# Side-chain swaps in an antibody Fv against a bacterial transposase zinc-ribbon domain-containing protein

Target sequence: MSLVRENLLSRLNYTPYCGGECCKVMPRTSFNGSQFQCSSCGWVSRFEPEFIETYISRQEQLRKEQE

Starting Fv, numbered sequentially along each chain: VH: EVQLVESGGGLVQPGGSLRLSCAASGFPFSKFPMNWVRQAPGKGLEWVGEILNKAYSSTTHYAESVKGRFTISRDDSKNSLYLQMNSLKTEDTAVYYCARLSSGLYLFNGKYINDAPWGQGTTVTVSS VL: DIVMTQTPLSLSVTPGQPASISCKSSQSVVRGFGFTHLNWVLQKPGQSPQRLIYEVSDRDSGVPDRFSGSGSGTDFTLKISRVEAEDVGVYYCMQQLGDTTFGQGTKLEIK

The predicted pose of the binder on its target:
């Protein structure tokens, strides 16, 4: 598992930077419920569905750990 | 259906000028950078330049071989891309393609876009 | 500019046999969070170019699974597991990290 994927699963509210070729700002993406989306250029990530399910579960677990 | 249709090619003398147009349809044109790519007879593909989408102030970039002579512009209200070619040289003889070269998956107004359309090209011949 | 170098520049293949095309970039073509802007474009005889593979290994809609892309860093490969007559044409790698640049092209012919 890449360092990028490890960070996504271990850090609360952590998202990747935009991967779009035309995105000059490279902002952090937002999670839209199924993938990570860039509001600046419309780019959308293409992580495997199984990874996204894991991300959702880990984010919920991390939220509960902060409570 | 996504379409890109180039026009304006023709025969021109060295030192002359020519303006190419590309009519786009079937996608949110104003949201994407657009590109000109050319192919000299019997040669490979050569990127000419790009114009970014409006979100990036429609900034242009050019290959060194055309800087100062070619100008790319766009009119988002007409879904049109333009290439103004000045001080033409015989080396500029080519088929000129309009292309949306953006890579990856994009989402606009609930629609996913992941294609990379090319036009059929327009031929420019620079000859005495 | 990022220079894209293809090898071989020409290849002739017996139908049903594999083909492999190498593309090397003069520098990394990775952007953002590890996304690689390396594409493969095919221009069939008498036609406009058409994208075949994007982001190293993802096939465009309608592209047969006998086409596969791979690689990382600066070294990329396009493979055709069993060449068919319809595969003839010129294959270009291209990068979009900086200003777009193309490889020189690899002409595929049937032997």
């Amino acid at each position: 598992m890449s360092l990028v994927r490890e960070n996504l699963l271990s850090r609360l509210n952590y998202t990747p930077y935009c991967g779009g070729e035309c995105c000059k700002v490279m902002p952090r993406t937002s999670f839209n419920g199924s993938q990570f989306q860039c509001s600046s250029c419309g780019w959308v990530s293409r992580f495997e569905p199984e990874f996204i399910e894991t991300y959702i579960s880990r984010q919920e677990q991390l939220r509960k750990e902060q409570e | 259906e996504v379409q890109l249709v180039e026009s304006g090619g023709g025969l021109v003398q060295p030192g002359g000028s020519l303006r190419l147009s590309c009519a786009a349809s079937g996608f949110p044109f104003s949201k994407f950078p657009m590109n000109w790519v050319r192919q000299a007879p019997g040669k490979g593909l050569e990127w000419v330049g790009e114009i970014l989408n409006k979100a990036y102030s429609s900034t242009t970039h050019y290959a060194e071989s055309v800087k100062g002579r070619f100008t790319i512009s766009r009119d988002d209200s007409k879904n049109s891309l333009y290439l103004q070619m000045n001080s033409l040289k015989t080396e500029d003889t080519a088929v000129y393609y309009c292309a949306r070269l953006s890579s990856g998956l994009y989402l606009f107004n609930g629609k996913y876009i992941n294609d990379a359309p090319w036009g059929q090209g327009t031929t420019v011949t620079v000859s005495s | 500019d990022i220079v894209m170098t293809q090898t071989p520049l020409s290849l002739s293949v017996t139908p049903g046999q594999p083909a492999s095309i190498s593309c090397k970039s003069s520098q990394s073509v990775v952007r953002g969070f590890g996304f690689t802007h390396l594409n493969w474009v095919l221009q069939k005889p008498g036609q406009s170019p058409q994208r075949l593979i994007y982001e190293v290994s993802d096939r465009d809609s309608g592209v047969p699974d006998r086409f596969s892309g791979s690689g990382s860093g600066t070294d990329f490969t396009l493979k055709i597991s069993r060449v068919e007559a319809e595969d003839v044409g010129v294959y270009y790698c291209m990068q979009q990290l900086g200003d777009t640049t193309f490889g020189q092209g690899t002409k595929l012919e049937i032997k």

Every structure and outcome here came from a computational prediction of the interface, and none was measured in a laboratory.

## VH L107→D

The first mutant put aspartate at VH L107 in CDR-H3. The leucine had rested against target Q37 and shared a main-chain hydrogen bond with target G42. Predicted affinity decreased sharply, and the starting design remained the current lead.

The mutant could not be placed reliably on the target, so its contacts were unknown. Aspartate probably removed useful nonpolar surface while bringing a charge, costly to strip of water, next to the paired backbones.

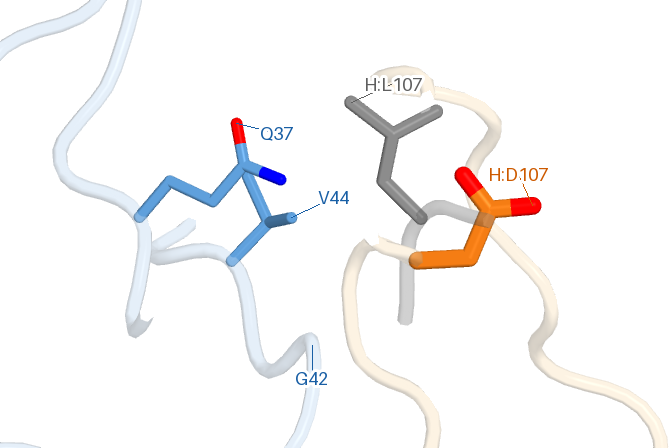
VH L107→D overlaid on the lead's pose, with the old side chain gray, the new one orange, and target Q37, G42 and V44 blue. Each close-up shows one of several predicted models, with close polar atoms joined by dashes; the text goes by what most predictions agree on, which may be fewer bonds.

## VH L107→Y

Tyrosine next replaced the same leucine beside target Q37 and G42. This swap decreased predicted affinity.

No dependable model of the complex emerged. The ring may have retained some nonpolar contact, which would explain a smaller loss than with aspartate, while fitting less well than leucine.

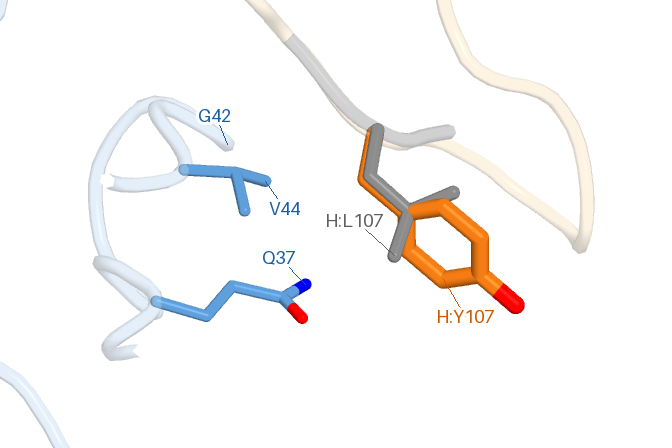
VH L107→Y with target Q37, G42 and V44.

## VL F33→P / VL E55→V

VL F33 in CDR-L1 had lain against target V4 and Y17, and VL E55 in CDR-L2 had formed a salt bridge with target R46. With proline and valine in their places, predicted affinity decreased.

The binding geometry was uncertain. Proline removed an aromatic ring and restricted the backbone, while valine removed a charge. Either swap, or both, could have caused the loss.

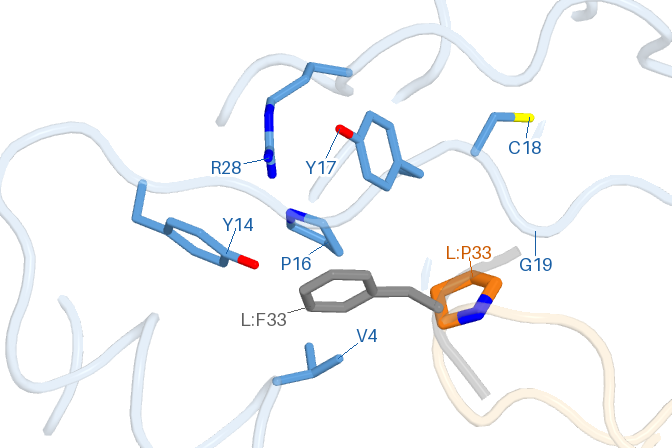
VL F33→P with target V4, Y14, P16, Y17, C18, G19 and R28.

## VH L107→I

VH L107, the partner of target Q37 and G42, was exchanged for its isomer isoleucine. A large decrease in predicted affinity followed.

There were no trustworthy new contacts to inspect. Because size and hydrophobicity hardly changed, shape was the likely cause: isoleucine branches closer to the backbone and may have disturbed the pairing with target G42.

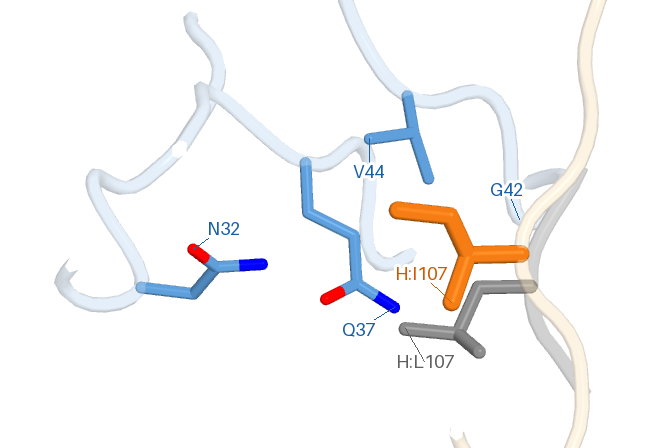
VH L107→I overlaid on the lead's pose, with target N32, Q37, G42 and V44.

## VL Y54→G

Glycine replaced VL Y54, a framework residue that only grazed target R46. Predicted affinity decreased.

So faint a contact did not explain the result, and the mutant's position was unresolved. The ring may have supported CDR-L2, which presented VL E55 and D58 to that arginine.

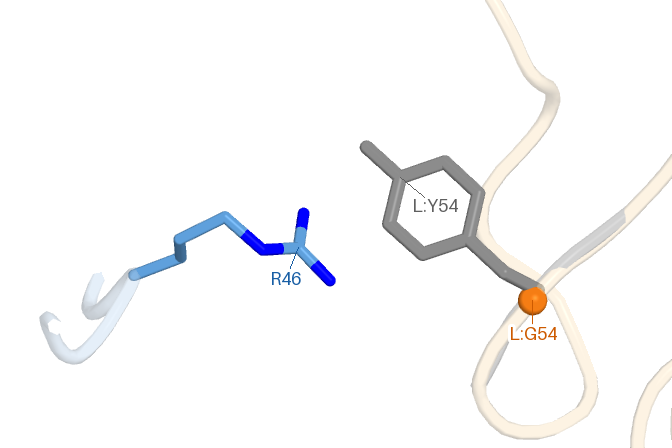
VL Y54→G overlaid on the lead's pose, with target R46.

## VH L107→F / VL F33→L

This mutant added a ring at VH L107, beside target Q37 and G42, and removed one at VL F33, beside target V4 and Y17. Together the swaps decreased predicted affinity.

No reliable arrangement was predicted. Both positions stayed hydrophobic, which suggested that shape mattered at one or both, though their effects could not be separated.

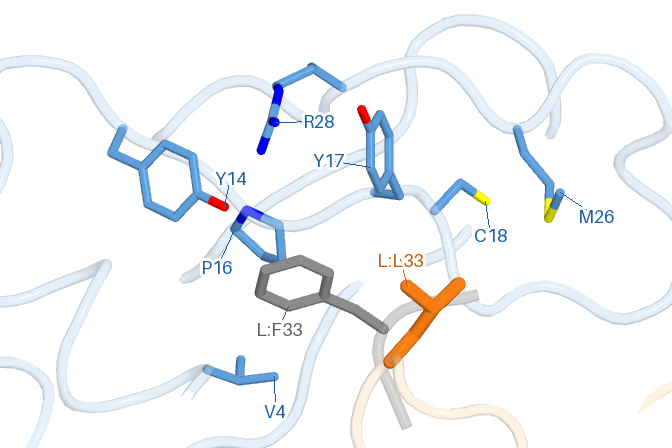
VL F33→L overlaid on the lead's pose, with target residues including V4 and Y17.

## VL F33→G / VL D58→N

VL F33 lost the side chain that met target V4 and Y17, while VL D58, a salt-bridge partner of target R46, became asparagine. Predicted affinity decreased steeply.

The new contacts could not be established. Glycine offers no side chain for packing, and asparagine keeps aspartate's shape without its charge, so two separate anchors may have weakened at once.

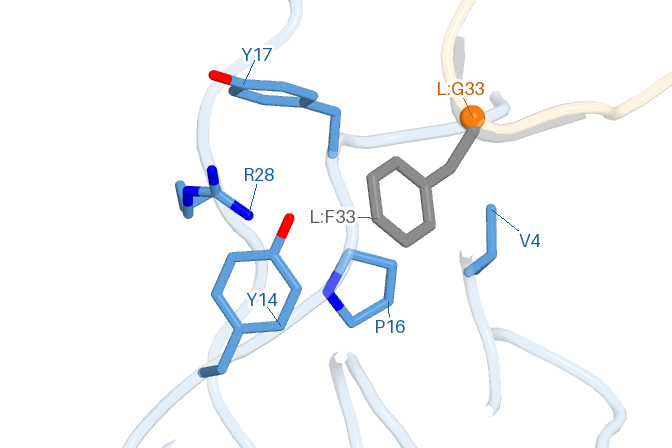
VL F33→G overlaid on the lead's pose, with target V4, Y14, P16, Y17 and R28.

## VH Y106→Q

Glutamine replaced VH Y106 in CDR-H3, which had lain across target C41, G42 and W43. The decrease in predicted affinity was large.

The prediction did not settle on a binding mode. A flat ring can sit closely over the backbone exposed at a glycine, and a flexible, polar glutamine probably covered that surface poorly.

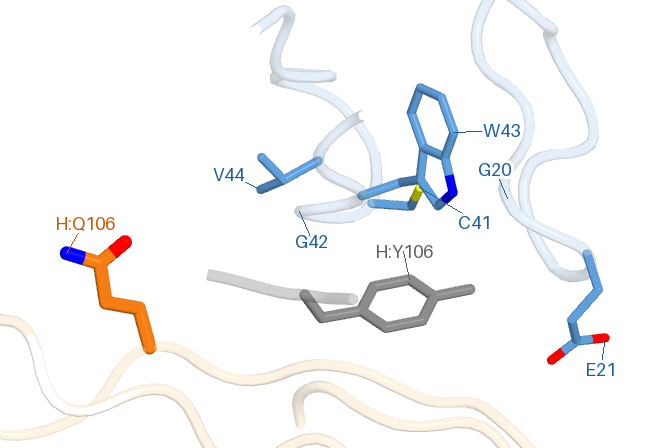
VH Y106→Q overlaid on the lead's pose, with target G20, E21, C41, G42, W43 and V44.

## VH S103→Y

VH S103 in CDR-H3, which made only marginal contact with target E21, became tyrosine. Predicted affinity decreased greatly.

The old contact offered little explanation, and no firm new ones were available. The much larger side chain may have crowded its own loop and displaced the residues that met the target.

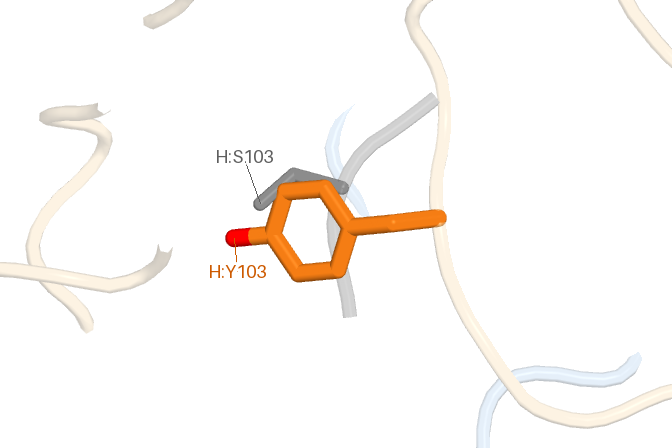
VH S103→Y overlaid on the lead's pose, with no target residue near enough to draw.

## VH A55→L

In CDR-H2, VH A55 had just brushed target S40. Swapping it for leucine decreased predicted affinity.

The mutant's placement was doubtful. A bulky nonpolar group may have found too little room, or too little hydrophobic surface, beside the small polar serine.

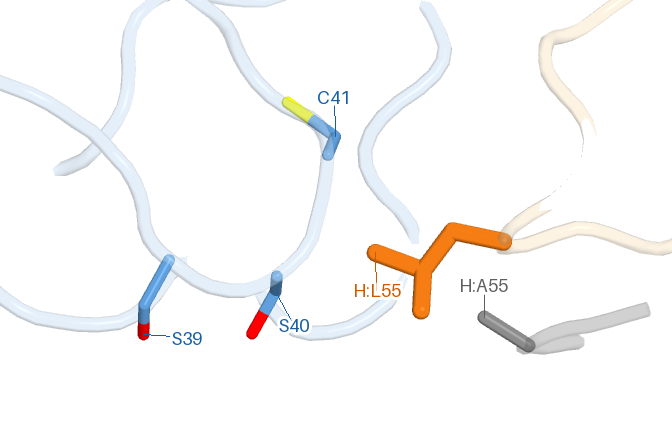
VH A55→L with target S39, S40 and C41.

## VH P33→Y / VL F35→Y

Tyrosines replaced VH P33 in CDR-H1, which had touched target C22, and VL F35 in CDR-L1, which had leaned on target G19 and W43. Predicted affinity increased, and this mutant became the current lead.

VH Y33 kept the contact with target C22 and added a hydrogen bond to its backbone. VL Y35 still met target G19 but no longer W43, and VH L105 lost its packing against target V44. The new hydrogen bond may have helped, as may the removal of proline or the added VL hydroxyl. Neither swap was tested alone.

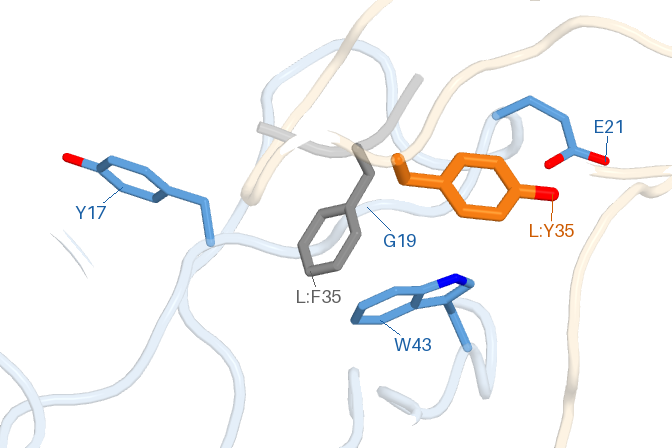
VL F35→Y with target Y17, G19, E21 and W43.

## VL D58→M

On this new background, methionine replaced VL D58, which was still paired with target R46. Predicted affinity decreased substantially.

Although no secure structure resulted, a neutral methionine could not have kept the salt bridge. Both mutants that removed this charge fared very poorly, suggesting that the arginine needed an acidic partner here.

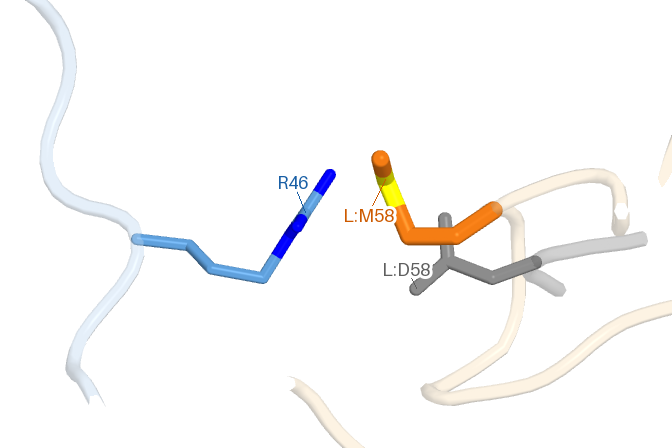
VL D58→M with target R46.

## VH F108→I

VH F108 in CDR-H3 had pressed against target C41 and G42 and was changed to isoleucine. Predicted affinity increased, so the swap joined the two tyrosines in the current lead.

Isoleucine only skimmed the same two residues, so added contact did not explain the gain. The smaller side chain may have let neighbouring VH Y106 and L107 settle more comfortably against the target.

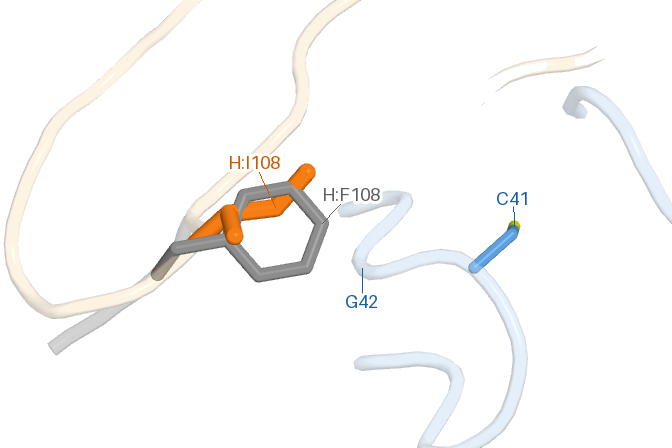
VH F108→I with target C41 and G42.

## VH L107→N

In the current lead, VH L107 lay against target Q37, and its backbone hydrogen-bonded to both Q37 and G42. Asparagine in its place decreased predicted affinity sharply.

The complex could not be modelled with confidence. Like aspartate, asparagine branches where leucine does but is polar. The series suggested a need for nonpolar bulk without isoleucine's early branch, with aromatic rings as imperfect substitutes.

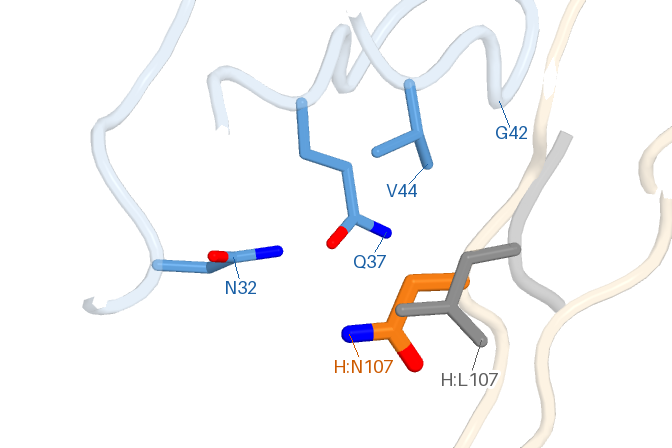
VH L107→N with target N32, Q37, G42 and V44.

## VH Y106→L

Leucine replaced VH Y106, which covered target C41, G42 and W43 and by now also hydrogen-bonded to the backbone of target E21. The result was a steep decrease in predicted affinity.

New contacts again remained uncertain. Since neither polar glutamine nor nonpolar leucine could stand in, the site probably depended on tyrosine's flat ring, perhaps together with its hydroxyl.

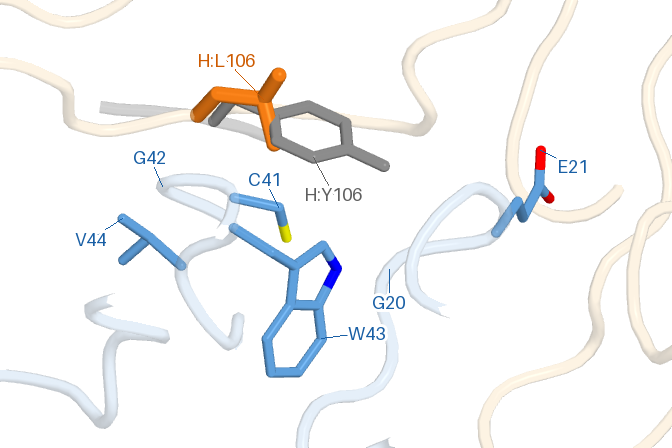
VH Y106→L with target G20, E21, C41, G42, W43 and V44.

## VL D99→S

VL D99 in CDR-L3, in glancing contact with target K24, became serine. Predicted affinity was essentially unchanged, and the swap was not carried forward.

Serine made no lasting contact with the target, but the backbone of adjacent VL G98 gained a hydrogen bond to target K24. Either the aspartate had contributed little, or the new bond may have offset its loss.

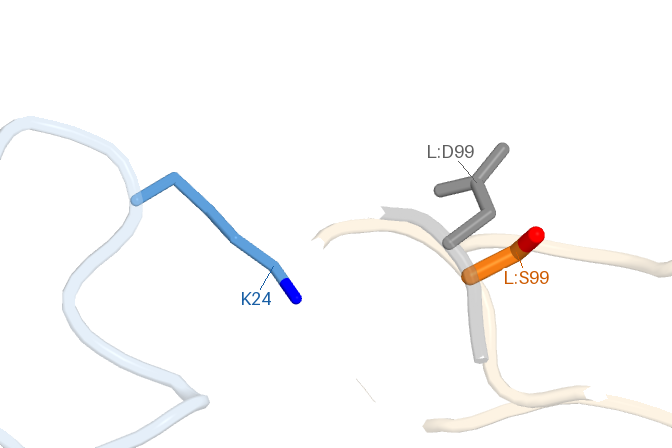
VL D99→S with target K24.

## VH Y33→A

In the current lead, VH Y33 sat against target E21, rather than C22, and hydrogen-bonded to its backbone. When it was trimmed to alanine, predicted affinity increased, and the swap was kept.

Alanine had no stable target contact, so direct interactions did not account for the gain. It may have left more room for the target loop while avoiding proline's backbone restriction. The earlier gain with tyrosine therefore need not have come from its hydrogen bond.

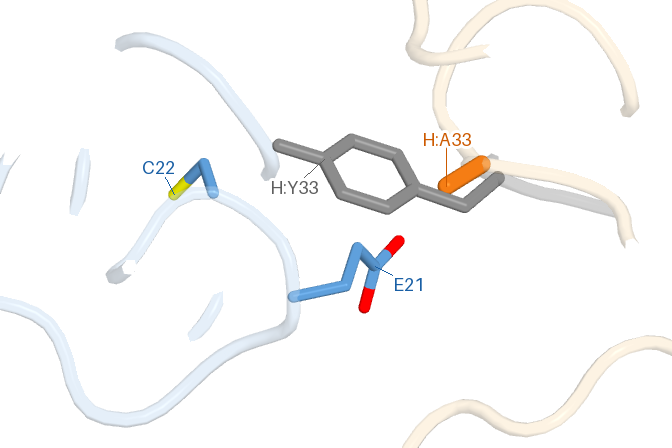
VH Y33→A with target E21 and C22.

## VH P33→A / VH F108→I / VL F35→Y

The best design overall differed from the start by these three swaps. Its predicted affinity was far higher, and its interface was modelled with confidence.

Final sequence: VH: EVQLVESGGGLVQPGGSLRLSCAASGFPFSKFAMNWVRQAPGKGLEWVGEILNKAYSSTTHYAESVKGRFTISRDDSKNSLYLQMNSLKTEDTAVYYCARLSSGLYLINGKYINDAPWGQGTTVTVSS VL: DIVMTQTPLSLSVTPGQPASISCKSSQSVVRGFGYTHLNWVLQKPGQSPQRLIYEVSDRDSGVPDRFSGSGSGTDFTLKISRVEAEDVGVYYCMQQLGDTTFGQGTKLEIK

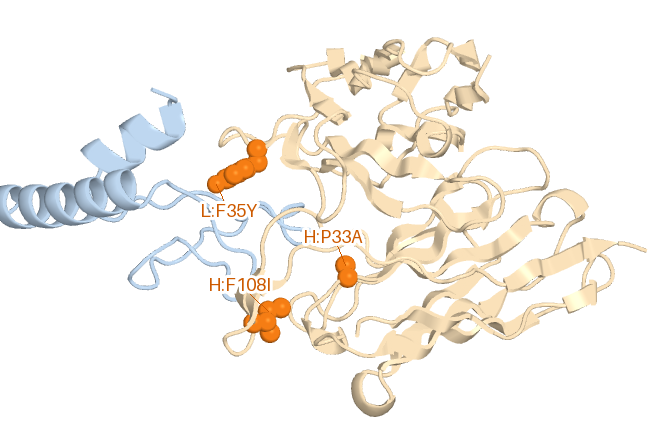
The whole final complex, with the target pale blue, the binder pale orange, and side chains that differ from the start as orange spheres.

## What this target wanted from a binder

The predictions favored a CDR-H3 that paired its backbone with the target's, VH L105 with target V44 and VH L107 with target G42. Leucine was preferred at VH 107 over polar, aromatic and β-branched alternatives. Tyrosine was preferred at VH 106, where it covered target C41, G42 and W43 and hydrogen-bonded to E21.

In VL, they favored acidic side chains at 55 and 58 facing target R46, with the clearest evidence for VL D58, and tyrosine at nearby VL 54. The best design also had aromatic rings at VL F33, against target V4 and Y17, and VL Y35, back against target W43, though neither position was varied alone. Its salt bridge from VH E50 to target K24 and its hydrogen bonds from VH N53 and VL R31 to the target backbone went untested.

Smaller side chains were favored at two sites: alanine over tyrosine at VH 33, and isoleucine over phenylalanine at VH 108. The predictions argued against adding bulk at VH A55 or S103, neutralizing VL D58, or replacing VH Y106 or L107.